# Substitutions in a Minibinder Against a Bacterial SRPBCC Family Protein

The target was a bacterial SRPBCC family protein.

Target sequence: MGCYNSIVIEAPAEKVWDVLRNFHDLSWARNVVTKVEIVGDKPFFEVGAKRIVNGTFYETLLSFDNHAKKFSYSIDDGPGPASKDNLFGYVGELTVFSVTDNNSSFVLWKTTWELEKNEGVAQFLNPLYKALLQDLKTYII

Starting binder sequence: SEAYERLKSELIEKFKKLKIYEPIGIEFFARAVIVANDIPISPKDFARLLPELNAELKKIEEEEEEEEENN

In silico complex, binder last:
């Protein structure tokens, strides 16, 4: 089970990645994210770094690859369909790819989960991903 | 304001179906839907929308809890 969301941004991949790579900094998501709380003392690039997004999504960094411009994370708890009592085995992955033809970027947000007790997780999460990717694009242009 | 009432009604149905009753979740999802669908709404109307959503969904949650207790 999962979601697949992507966007093309007319900027070099290194510029896009420099914005996206900080797990603790979602200030680029100007219309969607109102706050990010850092949990614990791990830096943003270290596996196990934790954040709370908008006071409601509890997330942990699972992998970080600066060279590949990729990171992955879990949802440990969240609102409604993303609750720890409903959503199990979630892995989110963001990757920035260079589109060499015009020096632009393809950003892929691919998410998977093992189980949802009640249907509706994708219907809940897809608008969030789409909105966040649109905010990322608007921030960079 | 017909567009405003339509948006509010559609969001309430989505939140009810998805069992999203907490105010922080309501705000996050409403912001996301507006951005994702490029919905034109003024900051004034959005500021008005949030407490109206919270009030309606709180009533719906309470009605569902009462029905569960009575069954």

All structures and binding effects described here were predicted by computation, and none was measured.

## Round 1: E to L at position 27

The binder's E27, in helix 2, had no stable contact with the target. In silico, its substitution by leucine sharply lowered affinity. The variant could not be placed on the target with confidence, so contacts offered no explanation. The starting design remained the template, the best design so far and the basis for the next round.

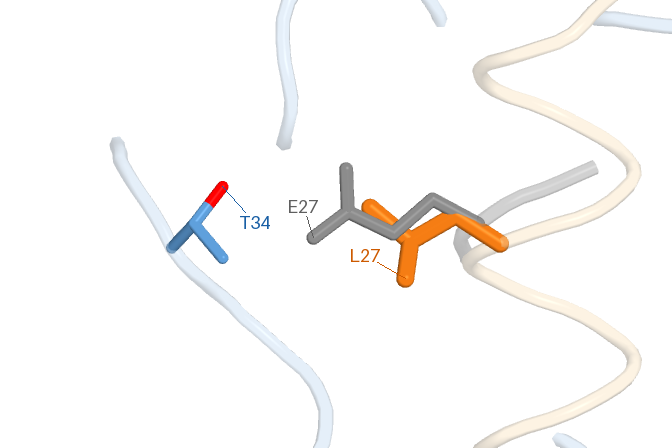
E to L at position 27 near target T34, with the old side chain in gray, the new one in orange and the target in blue. Dashes in these pictures mark polar contacts in a single prediction; only those that persist from model to model count as bonds in the text.

## Round 2: K to N at position 17 and A to I at position 36

K17, in the binder's first helix, made no lasting contact. A36, in its second, lay against target K130 and A131 and formed a backbone hydrogen bond to K130. Predicted binding after the two substitutions was greatly reduced, and no reliable pose emerged. Isoleucine may have crowded the target, but the effects could not be separated. Neither substitution was kept.

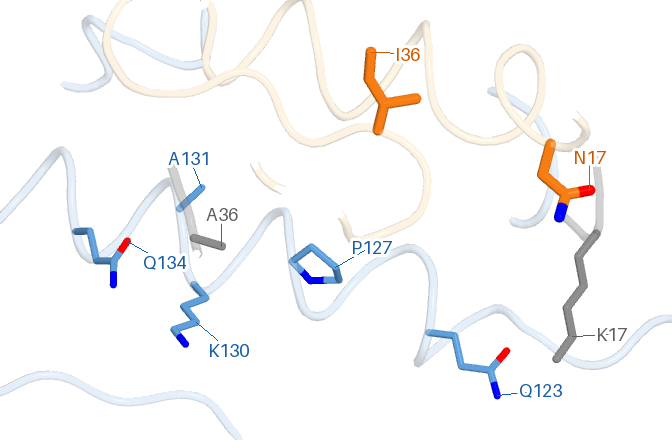
K to N at position 17 and A to I at position 36, overlaid on the earlier pose, with target Q123, P127, K130, A131 and Q134.

## Round 3: A to V at position 36

This time the alanine facing target K130 and A131 was changed alone. In short, the prediction was much worse binding, and the template stood. With no dependable pose, the cause could only be inferred: where the backbone came close enough to hydrogen-bond to the target, there was probably little room for two more methyl groups.

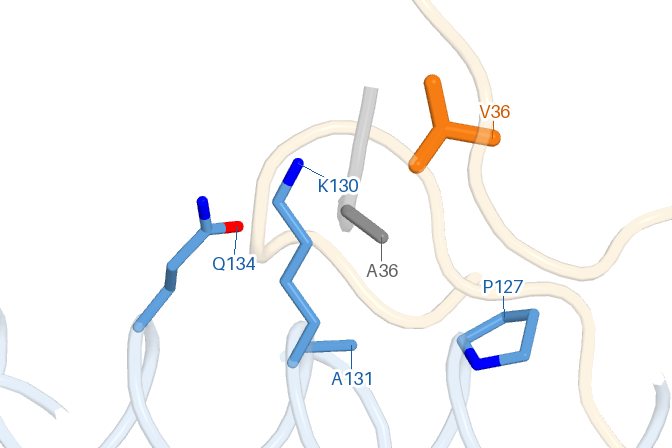
A to V at position 36, overlaid on the earlier pose, with target P127, K130, A131 and Q134.

## Round 4: L to F at position 18

L18, in helix 1, rested on target P81, G120 and F124. Against the template, the phenylalanine variant won on predicted affinity and took its place.

F18 touched target P81, Q123 and F124. Elsewhere, binder I20 lost target P81, and binder F28 lost target V53. Aromatic rings often pack well against proline and other rings, and in this background the broader side chain, reaching Q123, may have outweighed those losses.

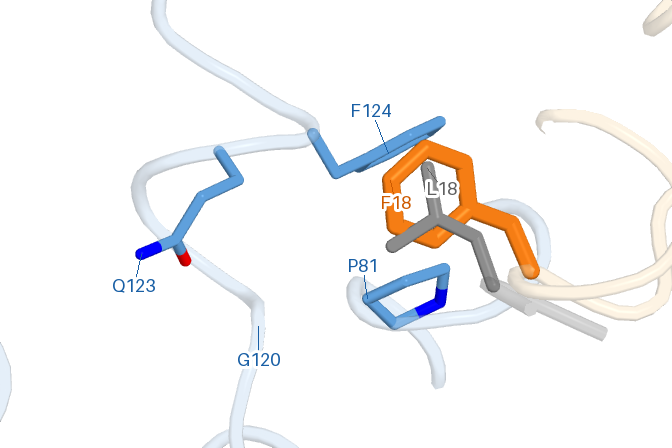
L to F at position 18, with target P81, G120, Q123 and F124.

## Round 5: A to F at position 36

In the new template, A36 touched target P127, K130 and A131 and retained its backbone hydrogen bond. What phenylalanine did there was cut modelled binding severely, and it was discarded. No convincing complex was found, again suggesting a space too tight for a larger side chain.

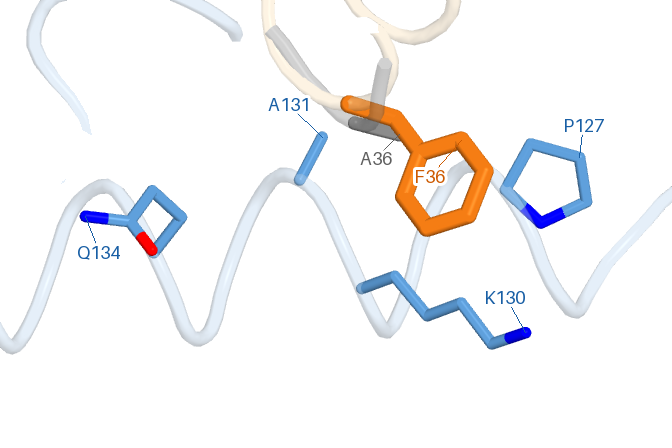
A to F at position 36, with target P127, K130, A131 and Q134.

## Round 6: F to M at position 18

Methionine replaced the ring that lay against target P81, Q123 and F124. Computed binding deteriorated, so F18 stayed. M18 held P81 and F124 but missed Q123, while binder I20 and F28 recovered target P81 and V53, respectively. A flexible chain probably covered this patch less well than the ring.

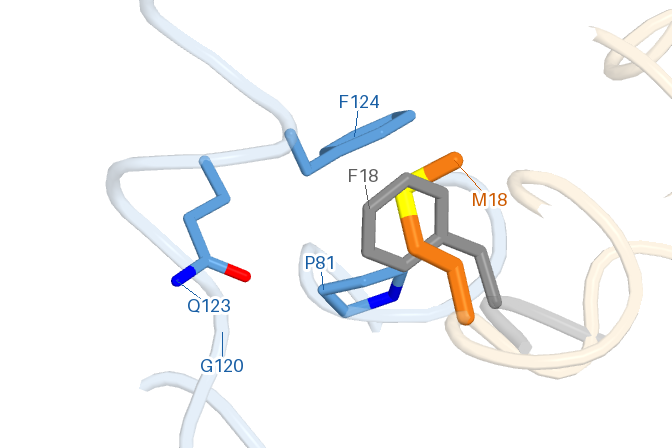
F to M at position 18, with target P81, G120, Q123 and F124.

## Round 7: I to D at position 24 and F to P at position 29

In helix 2, I24 grazed target N54 and T56, and F29 sat against target F124 and P127. In silico, the pair of substitutions lowered affinity drastically, left the pose uncertain and was dropped. Proline lacks the amide hydrogen that a helix needs, and it also removed an aromatic contact, making it a plausible cause, although it was not tested alone.

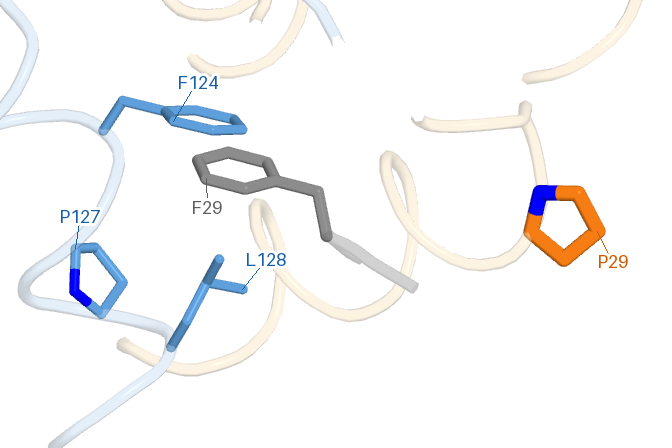
F to P at position 29, overlaid on the earlier pose, with target F124, P127 and L128.

## Round 8: F to V at position 18

The binder's F18, spanning target P81, Q123 and F124, was shortened to valine. Binding after this substitution was predicted to be reduced, and the template was retained. V18 reached only F124. New contacts from binder E22 to target P79 and from binder F28 to target V53 apparently did not make up for the shorter reach.

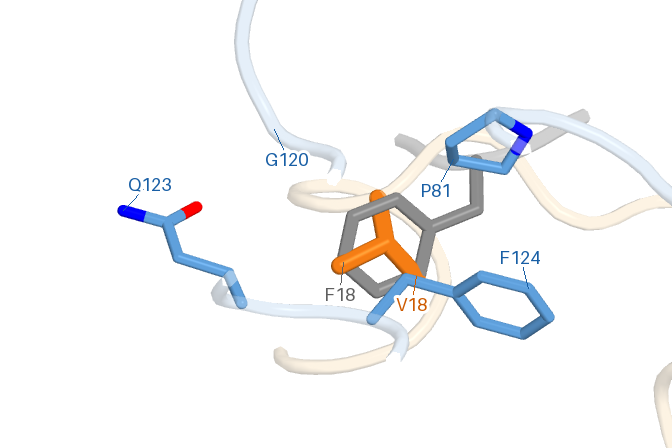
F to V at position 18, with target P81, G120, Q123 and F124.

## Round 9: F to D at position 28 and F to S at position 29

The binder's F28 nestled among target V32, N54, T56, F57 and L128, while its neighbor F29 met target F124 and P127. The computed verdict was far weaker binding, with no trustworthy pose, and both rings stayed. Small polar residues probably could not cover this largely nonpolar surface, and burying aspartate would be costly. Each substitution's share of the loss was unknown.

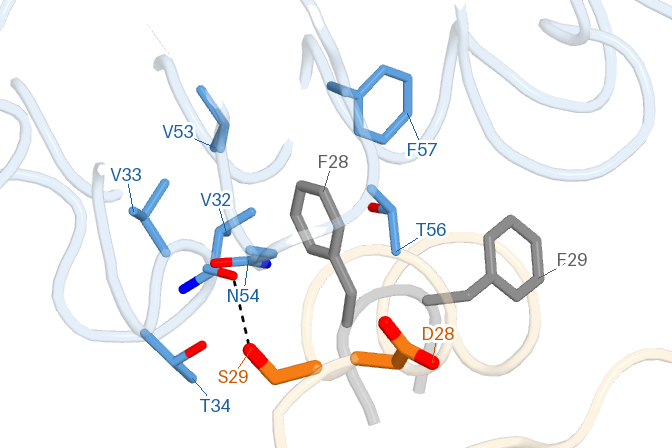
F to D at position 28 and F to S at position 29, with target V32, V33, T34, V53, N54, T56 and F57.

## Round 10: F to N at position 18

Asparagine put a small amide where F18 had touched target P81, Q123 and F124. Against the template, this variant lost on predicted affinity and was set aside. N18 still met P81 and F124. Binder I20 gained target P79, binder F29 gained target F57 and P79, and binder R31 lost target V32. The amide was presumably a poor partner for nonpolar neighbors, which cannot replace its hydrogen bonds to water.

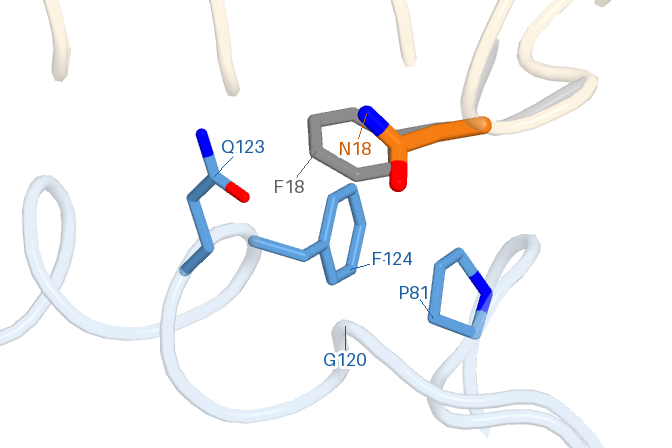
F to N at position 18, with target P81, G120, Q123 and F124.

## Round 11: A to L at position 36

Leucine replaced the alanine lying against target P127, K130 and A131. Its effect was to reduce expected binding greatly, so A36 remained. L36 touched P127 and K130, but the A131 contact and the backbone hydrogen bond to K130 were gone. Since leucine is well suited to helices, excess bulk was the simplest explanation for all the results at this position.

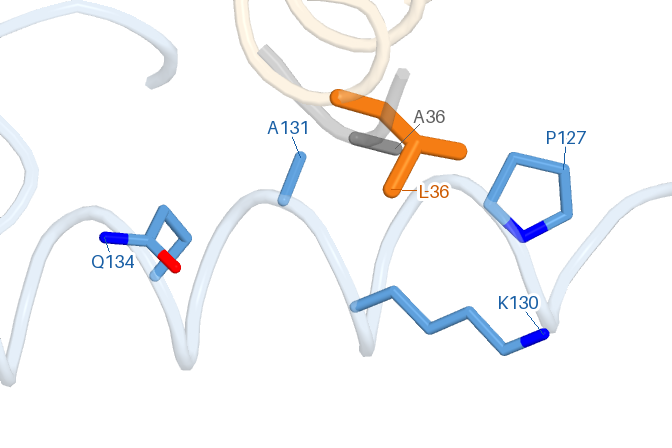
A to L at position 36, with target P127, K130, A131 and Q134.

## Round 12: G to A at position 25

G25 lay within helix 2 and had no persistent contact with the target. With alanine there, predicted binding improved greatly, and the variant became the template.

The new methyl group met target P79, as did binder I20. Binder F18 gained target G120, and binder F28 exchanged target T56 for V53. Alanine probably filled a small gap, and because it favors helices much more than glycine does, it may also have steadied the main binding helix.

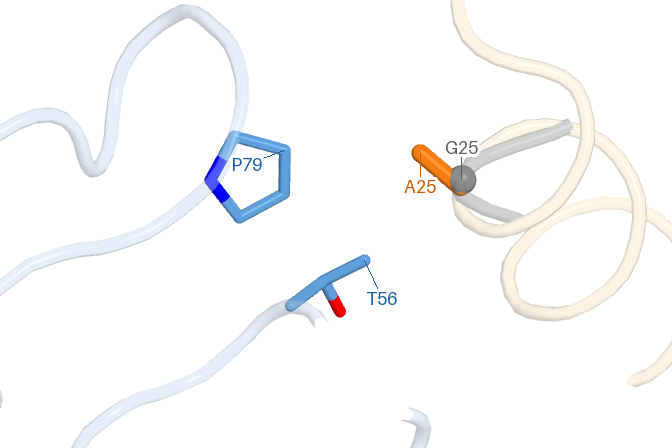
G to A at position 25, with target T56 and P79.

## Round 13: I to V at position 20 and I to D at position 24

The binder's loop residue I20 touched target P79 and F124, and its I24 lay on target N54 and T56. In silico, the two substitutions together raised affinity, and both were carried forward.

V20 kept only F124, while D24 brushed target K35, N54, G55 and T56. Binder K17 gained a hydrogen bond to target Q123, and binder A25 reached target T56. Aspartate may have suited this polar edge near a lysine, but neither substitution could be credited alone. Its acceptance here cast further suspicion on the proline of round 7.

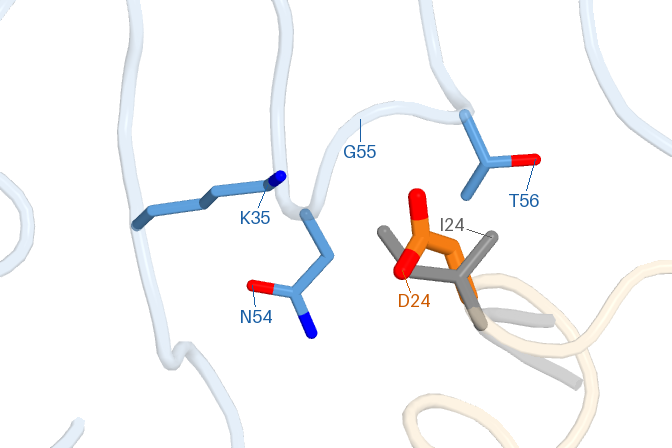
I to D at position 24, with target K35, N54, G55 and T56.

## Round 14: K to Y at position 17 and F to W at position 28

In the template, K17 hydrogen-bonded to target Q123, and F28 contacted target V32, V53, N54, F57 and L128. Modelled binding after the substitutions was reduced, and neither was adopted.

Y17 lost the hydrogen bond and only skimmed target E119, whereas W28 kept the same partners. Binder A25 lost target T56, and binder R31 lost both its hydrogen bond to the backbone of target N31 and its contact with target T34. The missing K17 bond, displacement of neighbors by the larger ring, or both could have been responsible.

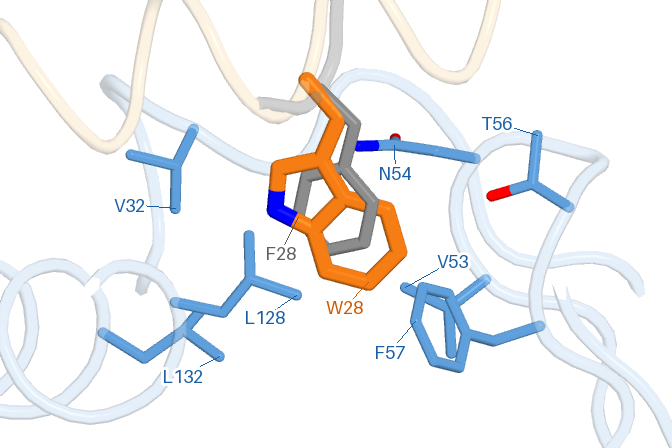
F to W at position 28, with target V32, V53, N54, T56, F57, L128 and L132.

## Round 15: F to Y at position 29

Tyrosine added a hydroxyl to the binder ring that met target F57, F124 and L128. The prediction, in brief, was little change, and F29 was kept. Y29 hydrogen-bonded to the backbone of target F124 and touched F124, P127 and L128, but no longer F57. The new bond may only have repaid that loss and the cost of taking the hydroxyl out of water.

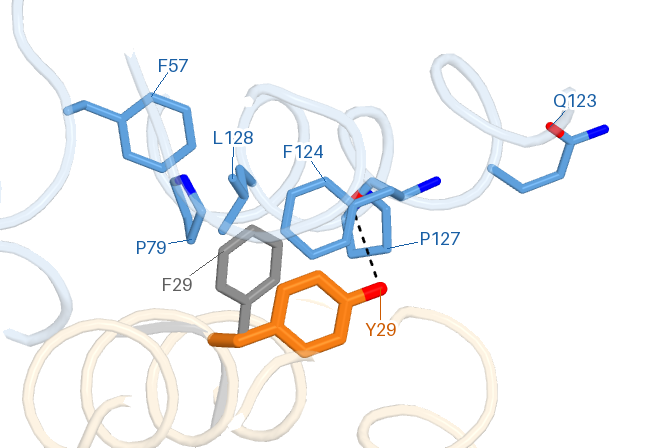
F to Y at position 29, with target F57, P79, Q123, F124, P127 and L128.

## Round 16: V to T at position 35

V35, in helix 2, contacted target N31, V32, A131 and Q134. The threonine variant roughly tied with the template on predicted affinity and did not replace it. T35 kept all those partners except Q134. Threonine resembles valine in shape, which probably sufficed at this partly polar site.

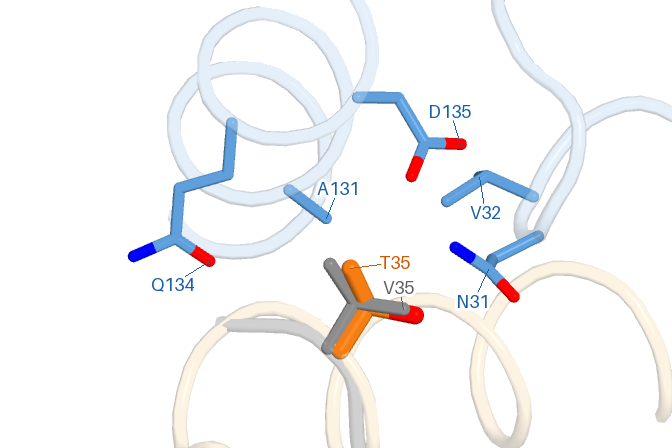
V to T at position 35, with target N31, V32, A131, Q134 and D135.

## Round 17: F to L at position 18

The binder's F18, now touching target P81, G120, Q123 and F124, was returned to leucine. This left computed binding essentially as it was, and the template was unchanged.

L18 retained all but Q123. Binder D24 settled against target T56, while binder K17, A25 and R31 lost their hydrogen bond to target Q123, packing with T56 and packing with N31, respectively. The ring's advantage in round 4 thus seemed to depend on the surrounding sequence, for reasons the contacts did not reveal.

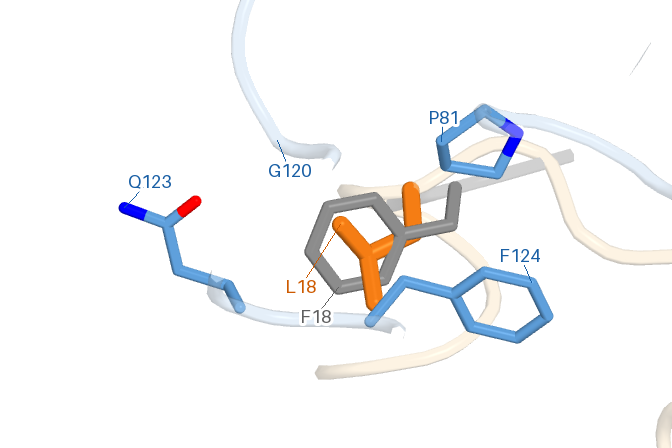
F to L at position 18, with target P81, G120, Q123 and F124.

## Round 18: P to D at position 43

P43, in the binder's third helix, lay away from the target. Predicted binding with aspartate remained comparable, and proline was retained. D43 formed no stable contact either, which probably explained the indifference.

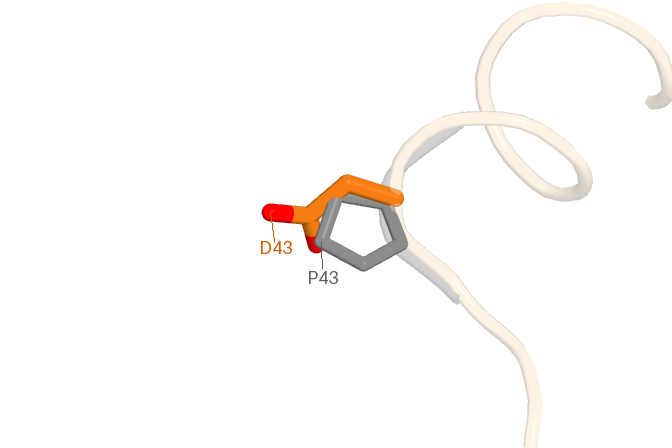
P to D at position 43, with no target residue near enough to be drawn.

## The final design

The best design overall was that of round 13, predicted to bind far better than the start and modelled with a confident interface. It carried L to F at position 18, I to V at position 20, I to D at position 24 and G to A at position 25.

Final binder sequence: SEAYERLKSELIEKFKKFKVYEPDAIEFFARAVIVANDIPISPKDFARLLPELNAELKKIEEEEEEEEENN

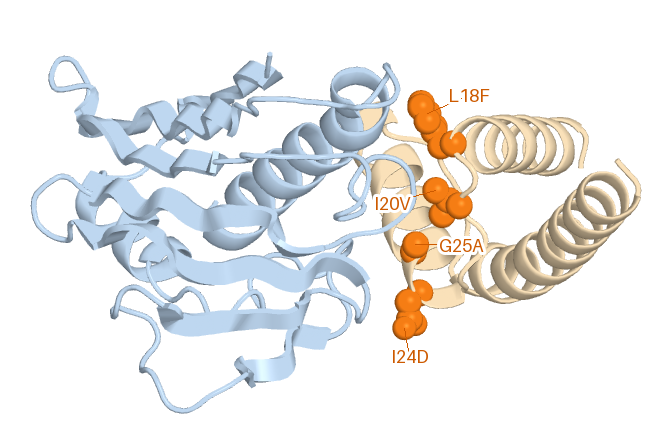
The final complex, with the target in pale blue, the binder in pale orange and the side chains that differ from the start as orange spheres.

## What the predictions favored

The predictions favored a binder whose second helix laid aromatic rings on a nonpolar surface: F28 against target V32, V53, F57 and L128, and phenylalanine or tyrosine at position 29 against target F124 and L128. Small residues flanked the rings. Alanine at position 25, facing target T56 and P79, gave the largest predicted gain. Binder A32, never varied, met target L128, and binder A36 allowed a backbone hydrogen bond to target K130.

Position 18 called for a sizable hydrophobic side chain against target P81 and F124, either phenylalanine or, in the final background, leucine. V20 and D24 were favored as a pair, and position 35 accepted valine or threonine. Binder K17, E22 and R31 added hydrogen bonds to target Q123, T56 and the N31 backbone, respectively.

The substitutions to avoid, on these predictions, were larger residues at position 36, methionine, valine or asparagine at position 18, and leucine at position 27, even though the original glutamate had no stable target contact. Also disfavored, though tested only in pairs, were small polar residues at positions 28 and 29, proline at position 29, and tyrosine at position 17 with tryptophan at position 28.